Interviewer: The target is a DNA ligase D 3'-phosphoesterase domain-containing protein, with this sequence: MGKTKNTSDDAPARATSKRNSSRFLVQEHHARRLHWDFRLELDGVLKSWAVPKGPPIEPGVKRLAVQVEDHPLSYFGFEGTIPEGGYGAGTVTVWDMGTFVLEVREARKFHLILRGKKLKGDYRLVNFKDRNWLIYKVG

The starting nanobody is: EVQLVESGGGLVQAGGSLGLSCSASGLDFDSYQYGWYRQAPGKQREFVARIDYEGDTEYADTVKGRFTISRDNAKNTVYLQMNSLKPEDTAVYYCSSENYLGEEYWGQGTLVTVSS

Modelled complex:
């Protein structure tokens, strides 16, 4: 903020999210079935996967991640209750959030460095069949 | 159209073994967890076994050590191996499926009769 003519201090949160911001979000969704939604800020949207058992914090576990519809960026950080009877009904809370570095991007493979409070370090998101992916930490 | 079709039921003597299969179609097999339930005449349907997306299993106390659930994602098939069968295992056995949204499907069942 302050590194232009008028200000000098440049804090990390201020990392002028426009230049370095590739954000990720994990929401805990208390719906008919508890699951987690893992979202990456890519291509002007939130690329999204439902992770029925939640993204792994530790290496050694590969978790199913079902790719779902993209969400608008304005959805980032959403918490609240979605009324019954509709798609996505239930209570949503933020479980983790942070930034990521995309080291490799292929149609069926992402190599990610996650910088969250819970999810930290080298991760893989790999498509193996249709909309089914695996998410795991490299260890 | 989602279909779950059980097979392998029949008559078996106490102490014997029987293998059940559940063929799933019309759904994304890998994204579902699967279970077996059974219903004896005049009784409520009861849980038998469950296998989740990653192959982790759970069993009812009455069948632990005798029954084994498994899944073959390449064949879209769920299995229940039943060993050391007892007359009280006599029931119609139902295959079930459920995804992360709680969408649930059931088969029509296969009869297992264990004679003493």
């Amino acid at each position: 903020m302050g590194k232009t003519k008028n200000t000098s201090d440049d804090a990390p949160a201020r990392a002028t999210s426009k230049r370095n911001s590739s954000r990720f979000l994990v929401q805990e969704h208390h719906a008919r079935r508890l699951h987690w939604d893992f979202r990456l800020e890519l291509d002007g949207v939130l690329k999204s996967w439902a992770v029925p058992k939640g993204p792994p914090i530790e290496p050694g576990v590969k978790r199913l991640a079902v790719q779902v519809e993209d969400h608008p960026l304005s959805y980032f950080g959403f918490e609240g209750t979605i009324p019954e009877g509709g798609y996505g009904a239930g209570t949503v809370t933020v479980w983790d959030m942070g930034t990521f570095v995309l080291e490799v991007r292929e149609a069926r493979k992402f190599h990610l460095i996650l910088r969250g409070k819970k999810l930290k370090g080298d991760y893989r998101l790999v498509n193996f069949k249709d909309r089914n992916w695996l998410i795991y930490k490299v260890g | 159209e989602v279909q779950l079709v059980e097979s392998g039921g029949g008559l078996v003597q106490a102490g014997g073994s029987l293998g059940l299969s559940c063929s799933a179609s019309g759904l994304d097999f890998d994204s579902y967890q699967y279970g077996w339930y059974r219903q004896a005449p005049g009784k409520q349907r009861e849980f038998v076994a469950r296998i989740d997306y990653e192959g982790d299993t759970e069993y009812a106390d009455t069948v632990k050590g005798r029954f084994t659930i498994s899944r073959d994602n390449a064949k879209n098939t769920v299995y229940l191996q039943m060993n050391s069968l007892k007359p009280e295992d006599t029931a119609v056995y139902y295959c079930s499926s459920e995804n992360y949204l709680g969408e649930e499907y059931w088969g029509q069942g296969t009869l297992v009769t264990v004679s003493s």

Designer: All structures and binding changes here are computed rather than measured, reflecting how a structure prediction model scores each variant's interface.

Interviewer: Numbering each chain sequentially, what does E54K/N99H do for the binder?

Designer: The predicted effect is strongly negative. In the starting design, Glu54 in CDR2 forms salt bridges with target Lys53 and Arg63, while Asn99 in CDR3 only grazes target Arg33. The variant cannot be placed with confidence, so its contacts are unknown, but a lysine facing two positive side chains would probably be repelled.

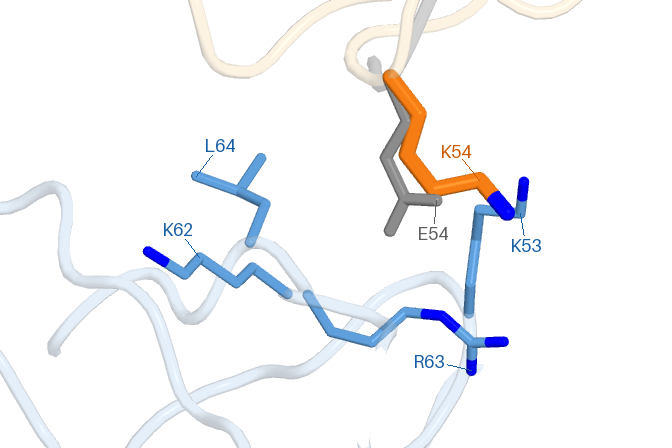
E54K is overlaid on the earlier pose, with the old side chain gray, the new one orange, and target residues including Lys53 and Arg63 blue. Dashes in these pictures mark polar contacts in a single prediction; the text counts only contacts that most of the models share.

Interviewer: How does Y53R/G102N compare with the start?

Designer: It is far inferior by the score, with no reliable pose. Tyr53 in CDR2 originally rests against target Pro52 and Leu64, and Gly102 in CDR3 skims target Arg32 and Arg33. Arginine may be a poor substitute for an aromatic ring on that nonpolar patch, though either mutation could be responsible.

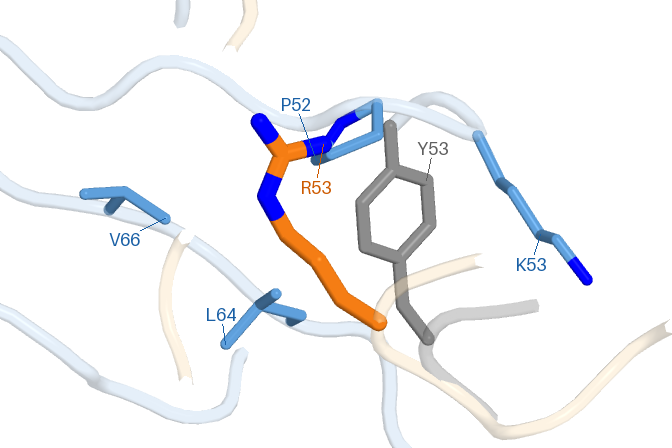
Y53R is shown with target Pro52, Lys53, Leu64 and Val66.

Interviewer: And Q33Y/G102Q?

Designer: The calculation heavily disfavors it. Gln33 in CDR1 and Gly102 in CDR3 both lie just within reach of target Arg33, and the variant has no dependable placement. Such faint original contacts do not explain so large a loss.

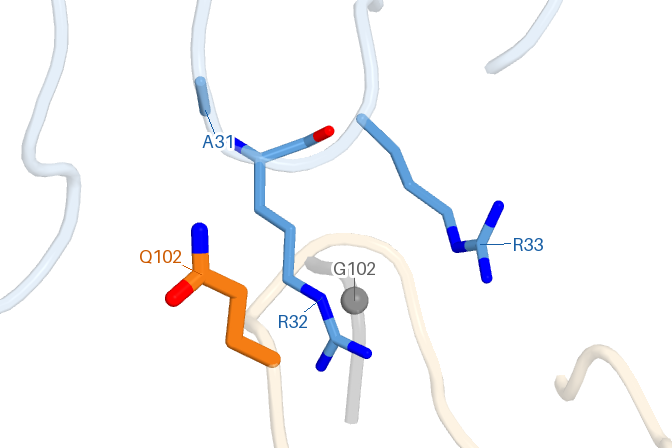
G102Q appears beside target Ala31, Arg32 and Arg33.

Interviewer: What happens with Y53I/N99E/G102Y?

Designer: It is predicted to diminish binding sharply. The binder gives up the ring lying against target Pro52 and Leu64, and changes two residues at the edge of target Arg33. Glutamate might seem a natural partner for that arginine, but the pose is too uncertain to show any pairing.

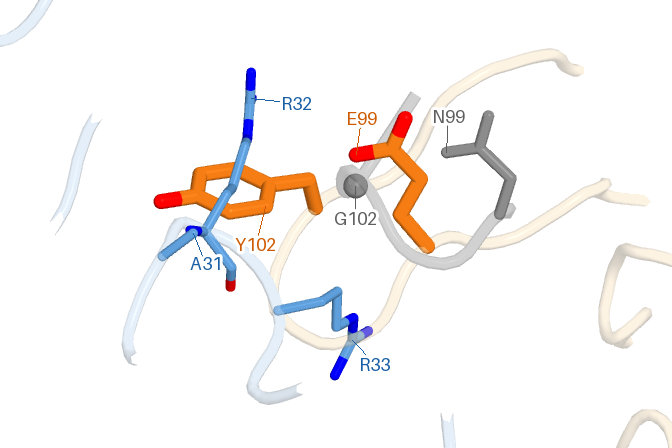
G102Y and N99E are overlaid on the earlier pose near target Arg32 and Arg33.

Interviewer: What about D30S/E54F/Y100F?

Designer: This is much inferior by the score, and its position is unresolved. It removes the charges that pair CDR1's Asp30 with target Lys129 and CDR2's Glu54 with target Lys53 and Arg63. It also takes the hydroxyl from Tyr100 in CDR3, which nestles against target His35, Ala50, Pro52 and Val66. Lost salt bridges are a plausible cause, but the hydroxyl's share cannot be separated.

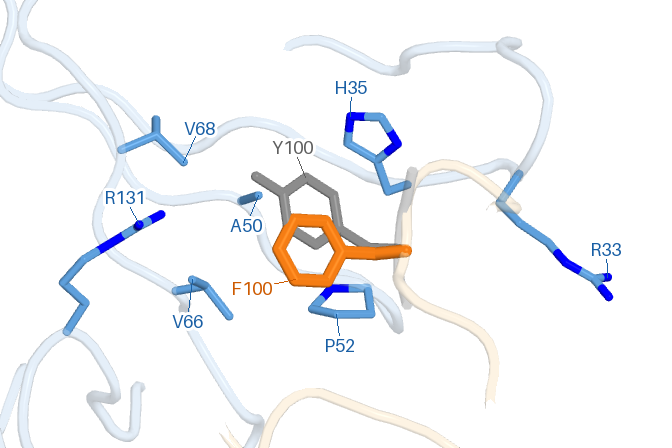
Y100F is superimposed on the earlier pose among target His35, Ala50, Pro52 and Val66.

Interviewer: How does the round with Y53R/E54Y/L101Q go?

Designer: Predicted binding diminishes steeply, and no convincing pose emerges. Leu101 in CDR3 has only glancing contact with target Arg32 and Arg33, so CDR2 is the likelier source. That loop loses an acid and gains a base, which should suit target Lys53 and Arg63 poorly.

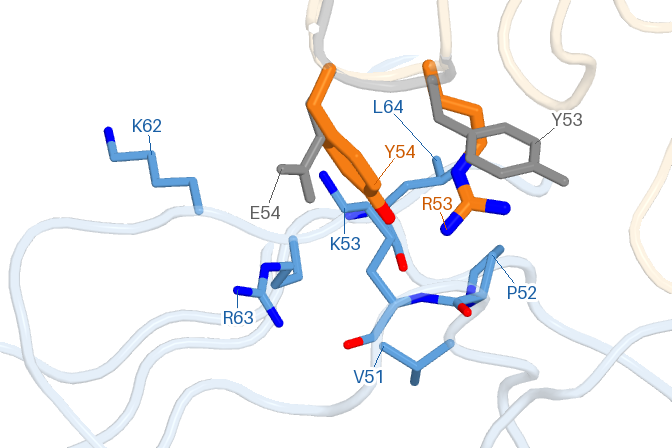
E54Y and Y53R are laid onto the earlier pose by target Pro52, Lys53, Arg63 and Leu64.

Interviewer: And E54V/E98G/L101R?

Designer: It is strongly disfavored by the calculation. Besides Glu54, the binder loses Glu98 in CDR3, which lies along target Arg33 and forms a salt bridge with it. The new contacts are uncertain, but removing two acids and adding an arginine probably mismatches this basic surface. The start remains the running best.

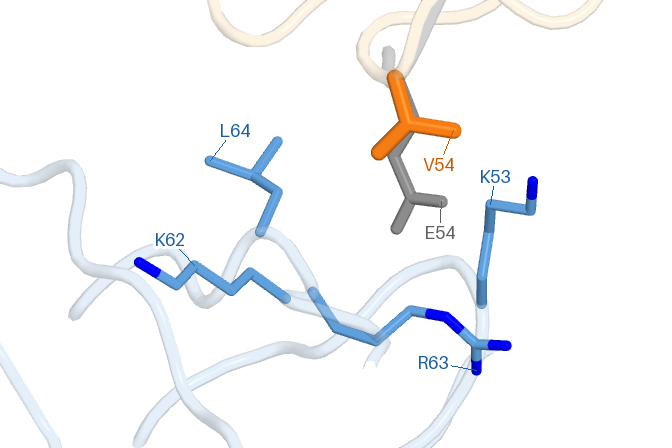
E54V is overlaid on the earlier pose beside target Lys53, Arg63 and Leu64.

Interviewer: What does S31R/Q33E do?

Designer: It is predicted to boost binding and becomes the running best. Both CDR1 residues previously make only marginal contact. Now binder Arg31 leans on target Val66, forms a salt bridge with target Asp130 and hydrogen bonds to target Asn132, although it approaches the like charge of target Arg131.

Binder Glu33 forms a salt bridge with target Arg33, which also gains hydrogen bonds from binder Tyr53 and the backbone of binder Asn99. Replacing a neutral amide with a similarly sized acid may hold that arginine where other partners can reach it. The round does not isolate either mutation, and both carry forward.

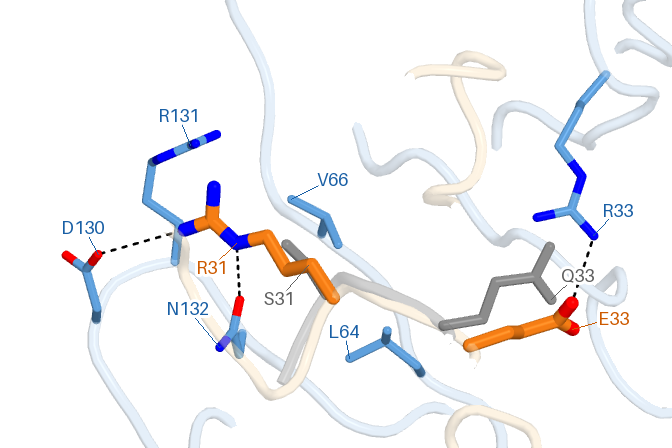
S31R and Q33E are shown with target Arg33, Val66, Asp130, Arg131 and Asn132.

Interviewer: On that background, how does D28Y/Y53V/G102A fare?

Designer: The predicted effect is large and negative, with no trustworthy pose. Asp28 in CDR1 hydrogen bonds to target Asn132 but sits near the negative target Asp130, so replacing it could cut both ways. Valine cannot reproduce binder Tyr53's broad packing or its hydrogen bond to target Arg33, which may matter more than the methyl added at peripheral position 102.

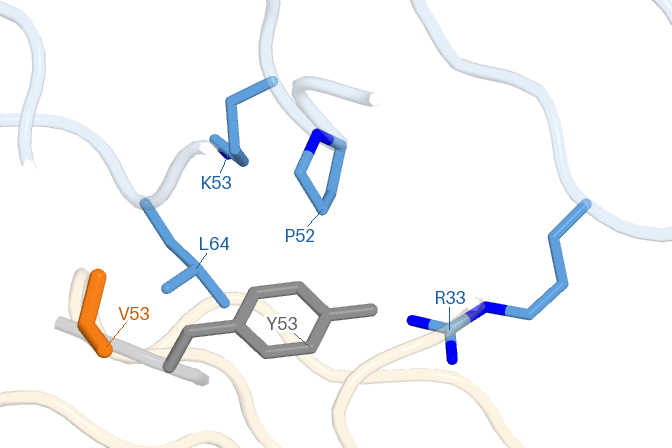
Y53V appears with target Arg33, Pro52, Lys53 and Leu64.

Interviewer: What about D52R/N99I/L101P?

Designer: By the score it is far inferior. Asp52 in CDR2 pairs with target Lys53, and arginine would likely turn attraction into repulsion. Proline could also reshape CDR3 near the backbone hydrogen bond from binder Asn99 to target Arg33. Without a settled pose, both remain inferences.

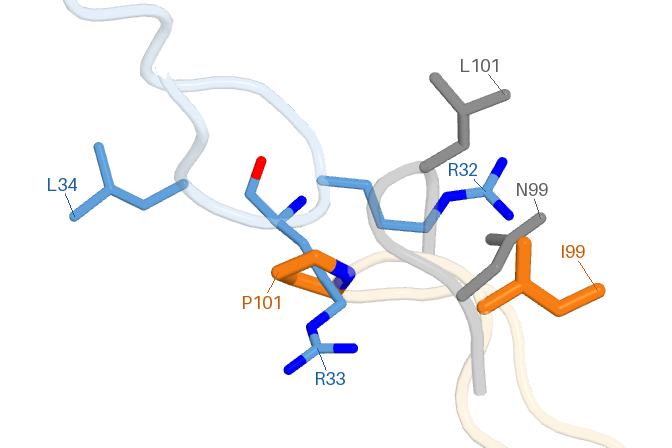
L101P and N99I are superimposed on the earlier pose near target Arg32, Arg33 and Leu34.

Interviewer: And R31D/E33S/Y53L?

Designer: The calculation strongly disfavors it and leaves its placement uncertain. Serine and leucine cannot supply the salt bridge and hydrogen bond that binder Glu33 and Tyr53 offer target Arg33. At binder position 31, an acid replaces the partner of target Asp130, possibly adding repulsion.

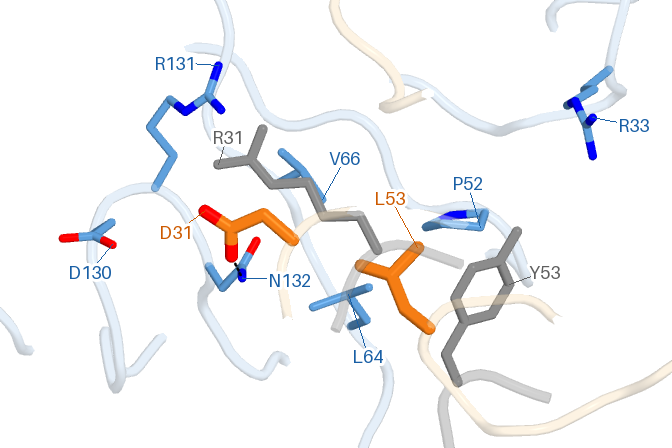
R31D and Y53L are shown with target Arg33, Pro52, Leu64 and Asp130.

Interviewer: How does D30H/D56R/Y100M turn out?

Designer: Binding is predicted to diminish greatly. Binder Asp30 engages target Lys129 and Asn132, while Asp56 in CDR2 is another partner for target Lys53. The variant's contacts cannot be assigned, but reversing the charge at 56 could hurt, as could trading binder Tyr100's flat ring for flexible methionine.

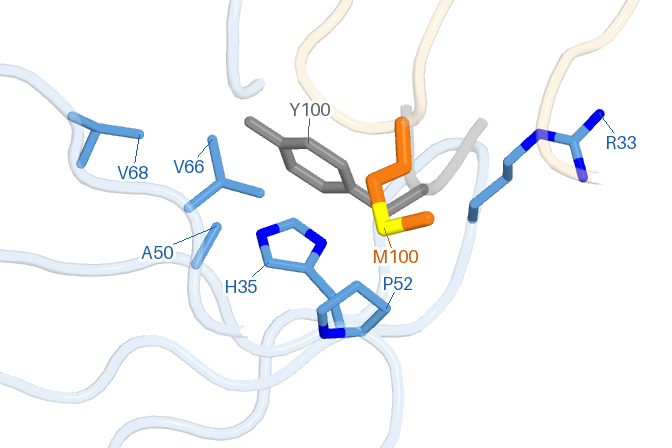
Y100M is shown among target His35, Ala50, Pro52 and Val66.

Interviewer: What comes of D28G/E33Y/D56I?

Designer: Its predicted effect is severely negative, and the pose is unreliable. The binder loses the side chains that hydrogen bond to target Asn132 and form salt bridges with target Arg33 and Lys53. Uncharged bulk is probably a poor replacement for those charge pairs.

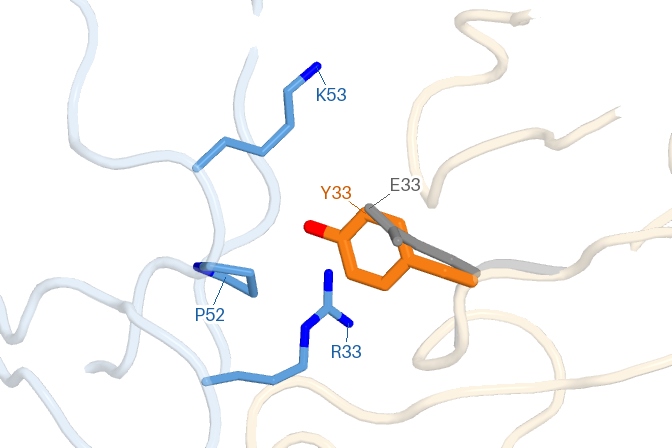
E33Y is laid onto the earlier pose beside target Arg33, Pro52 and Lys53.

Interviewer: And Y53F/G102S?

Designer: It is heavily disfavored by the calculation, with no clear docking position. Phenylalanine keeps binder Tyr53's ring but lacks the hydroxyl for bonding to target Arg33. Serine, meanwhile, may restrict a backbone shape that binder Gly102 allows. Either small chemical change could underlie the large drop.

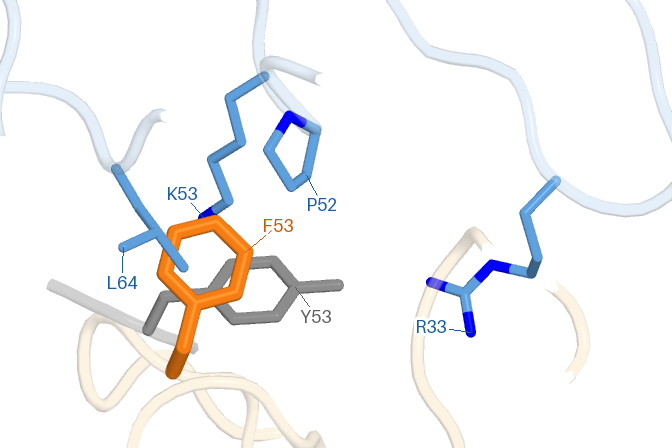
Y53F appears beside target Arg33, Pro52, Lys53 and Leu64.

Interviewer: What is the result for D30Q/E54L?

Designer: It is markedly inferior by the score, and its contacts are undetermined. Both mutations remove acids that form salt bridges. In the running best, binder Glu54 also rests on target Arg63 and hydrogen bonds to the backbone of target Leu64. Leucine might preserve some packing, but its side chain offers neither charge nor hydrogen bonding.

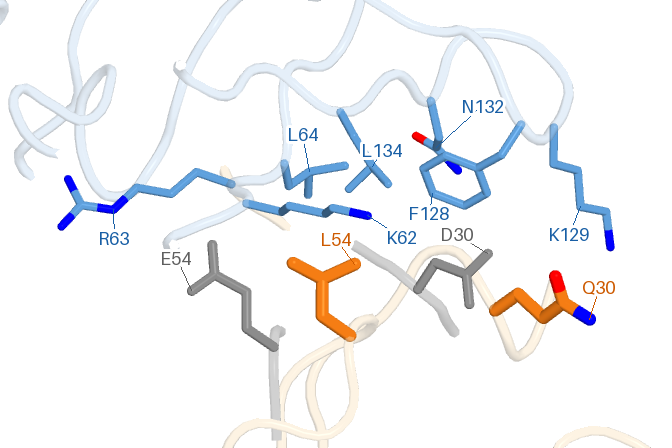
E54L and D30Q are shown with target Arg63, Leu64, Lys129 and Asn132.

Interviewer: How about D30V/R31A/E98Q?

Designer: The calculation favors it, making it the running best. Binder Val30 exchanges the salt bridge to target Lys129 and hydrogen bond to target Asn132 for packing against target Phe128 and Asn132. Binder Ala31 only brushes the surface, giving up arginine's contacts along with its closeness to the positive target Arg131. Binder Gln98 still lies along target Arg33, without the salt bridge.

New nonpolar contact and less repulsion may outweigh the lost charge pairs, especially as binder Glu33 still pairs with target Arg33. No single mutation can take the credit, and all three carry forward.

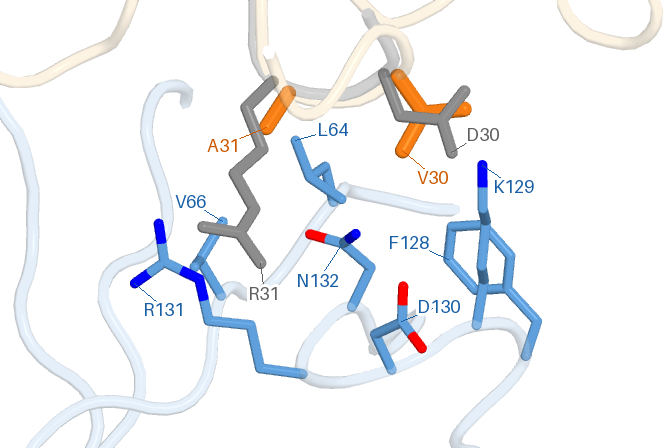
D30V and R31A appear with target Phe128, Lys129, Asp130, Arg131 and Asn132.

Interviewer: From there, what does E33I/D56Y/Y100E do?

Designer: It is predicted to diminish binding drastically, and no credible pose results. It removes acidic partners of target Arg33 and Lys53, and puts a charge where binder Tyr100 meets target His35, Ala50, Pro52 and Val66. That largely nonpolar patch probably offers glutamate little compensation for shedding water.

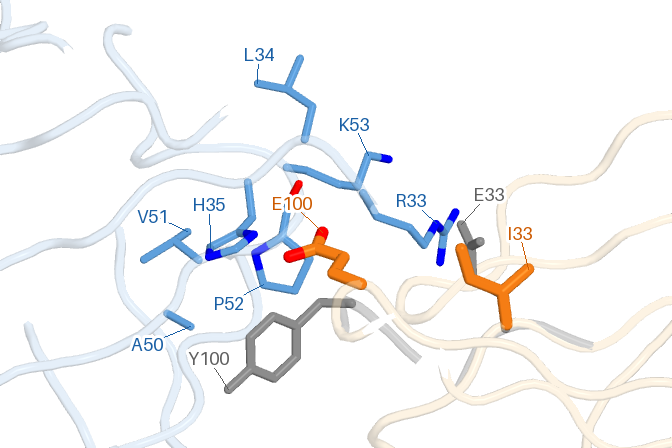
Y100E and E33I are overlaid on the earlier pose near target Arg33, His35, Ala50 and Pro52.

Interviewer: And A31S/E33P/D56S?

Designer: The predicted effect is strongly negative, with the placement in doubt. Binder Ala31 makes little contact, so the likelier costs are the lost salt bridges from binder Glu33 and Asp56 to target Arg33 and Lys53. Proline may also distort CDR1.

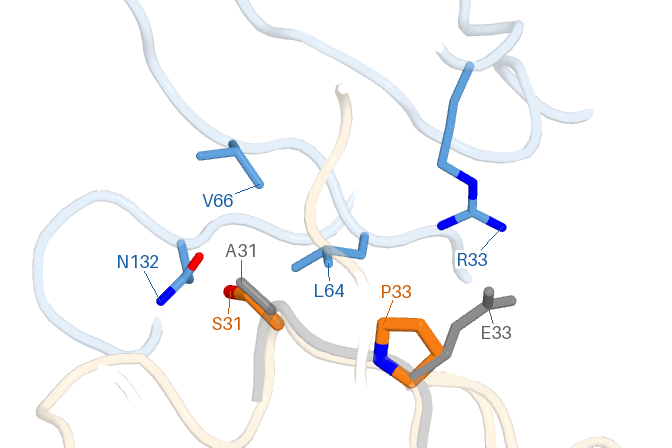
A31S and E33P are superimposed on the earlier pose by target Arg33, Leu64, Val66 and Asn132.

Interviewer: Which design is best overall?

Designer: The one carrying D30V/S31A/Q33E/E98Q relative to the start. It is far superior to the start by the score, and its predicted interface is moderately confident. Its sequence is: EVQLVESGGGLVQAGGSLGLSCSASGLDFVAYEYGWYRQAPGKQREFVARIDYEGDTEYADTVKGRFTISRDNAKNTVYLQMNSLKPEDTAVYYCSSQNYLGEEYWGQGTLVTVSS

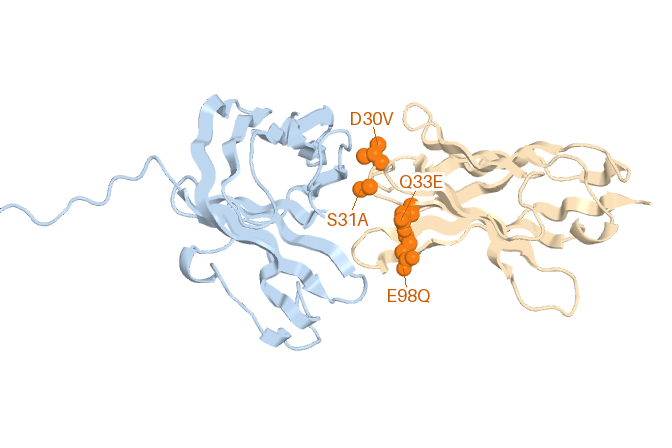
The final complex shows the target in pale blue and the binder in pale orange, with side chains that differ from the start as orange spheres.

Interviewer: What does this target want from a binder?

Designer: The predictions favor acids at binder positions 52, 54 and 56 around target Lys53, with Glu54 also reaching target Arg63. They favor surrounding target Arg33 with the binder's Glu33, Tyr53, Gln98 and Asn99 backbone. For packing, they favor binder Tyr53 on target Pro52 and Leu64, and binder Tyr100 on target His35, Ala50, Pro52 and Val66. In CDR1, the preferred combination has nonpolar Val30 against target Phe128, a small Ala31, and Asp28 hydrogen bonding to target Asn132.

Not every salt bridge is needed, since those from binder positions 30, 31 and 98 are absent in the best design. The calculation disfavors variants that remove or reverse the CDR2 acids, lose Glu33, or replace Tyr53, Tyr100 or the lightly contacting Gly102. Those mutations always come in company, so the warning is firmer for the combinations than for any one position.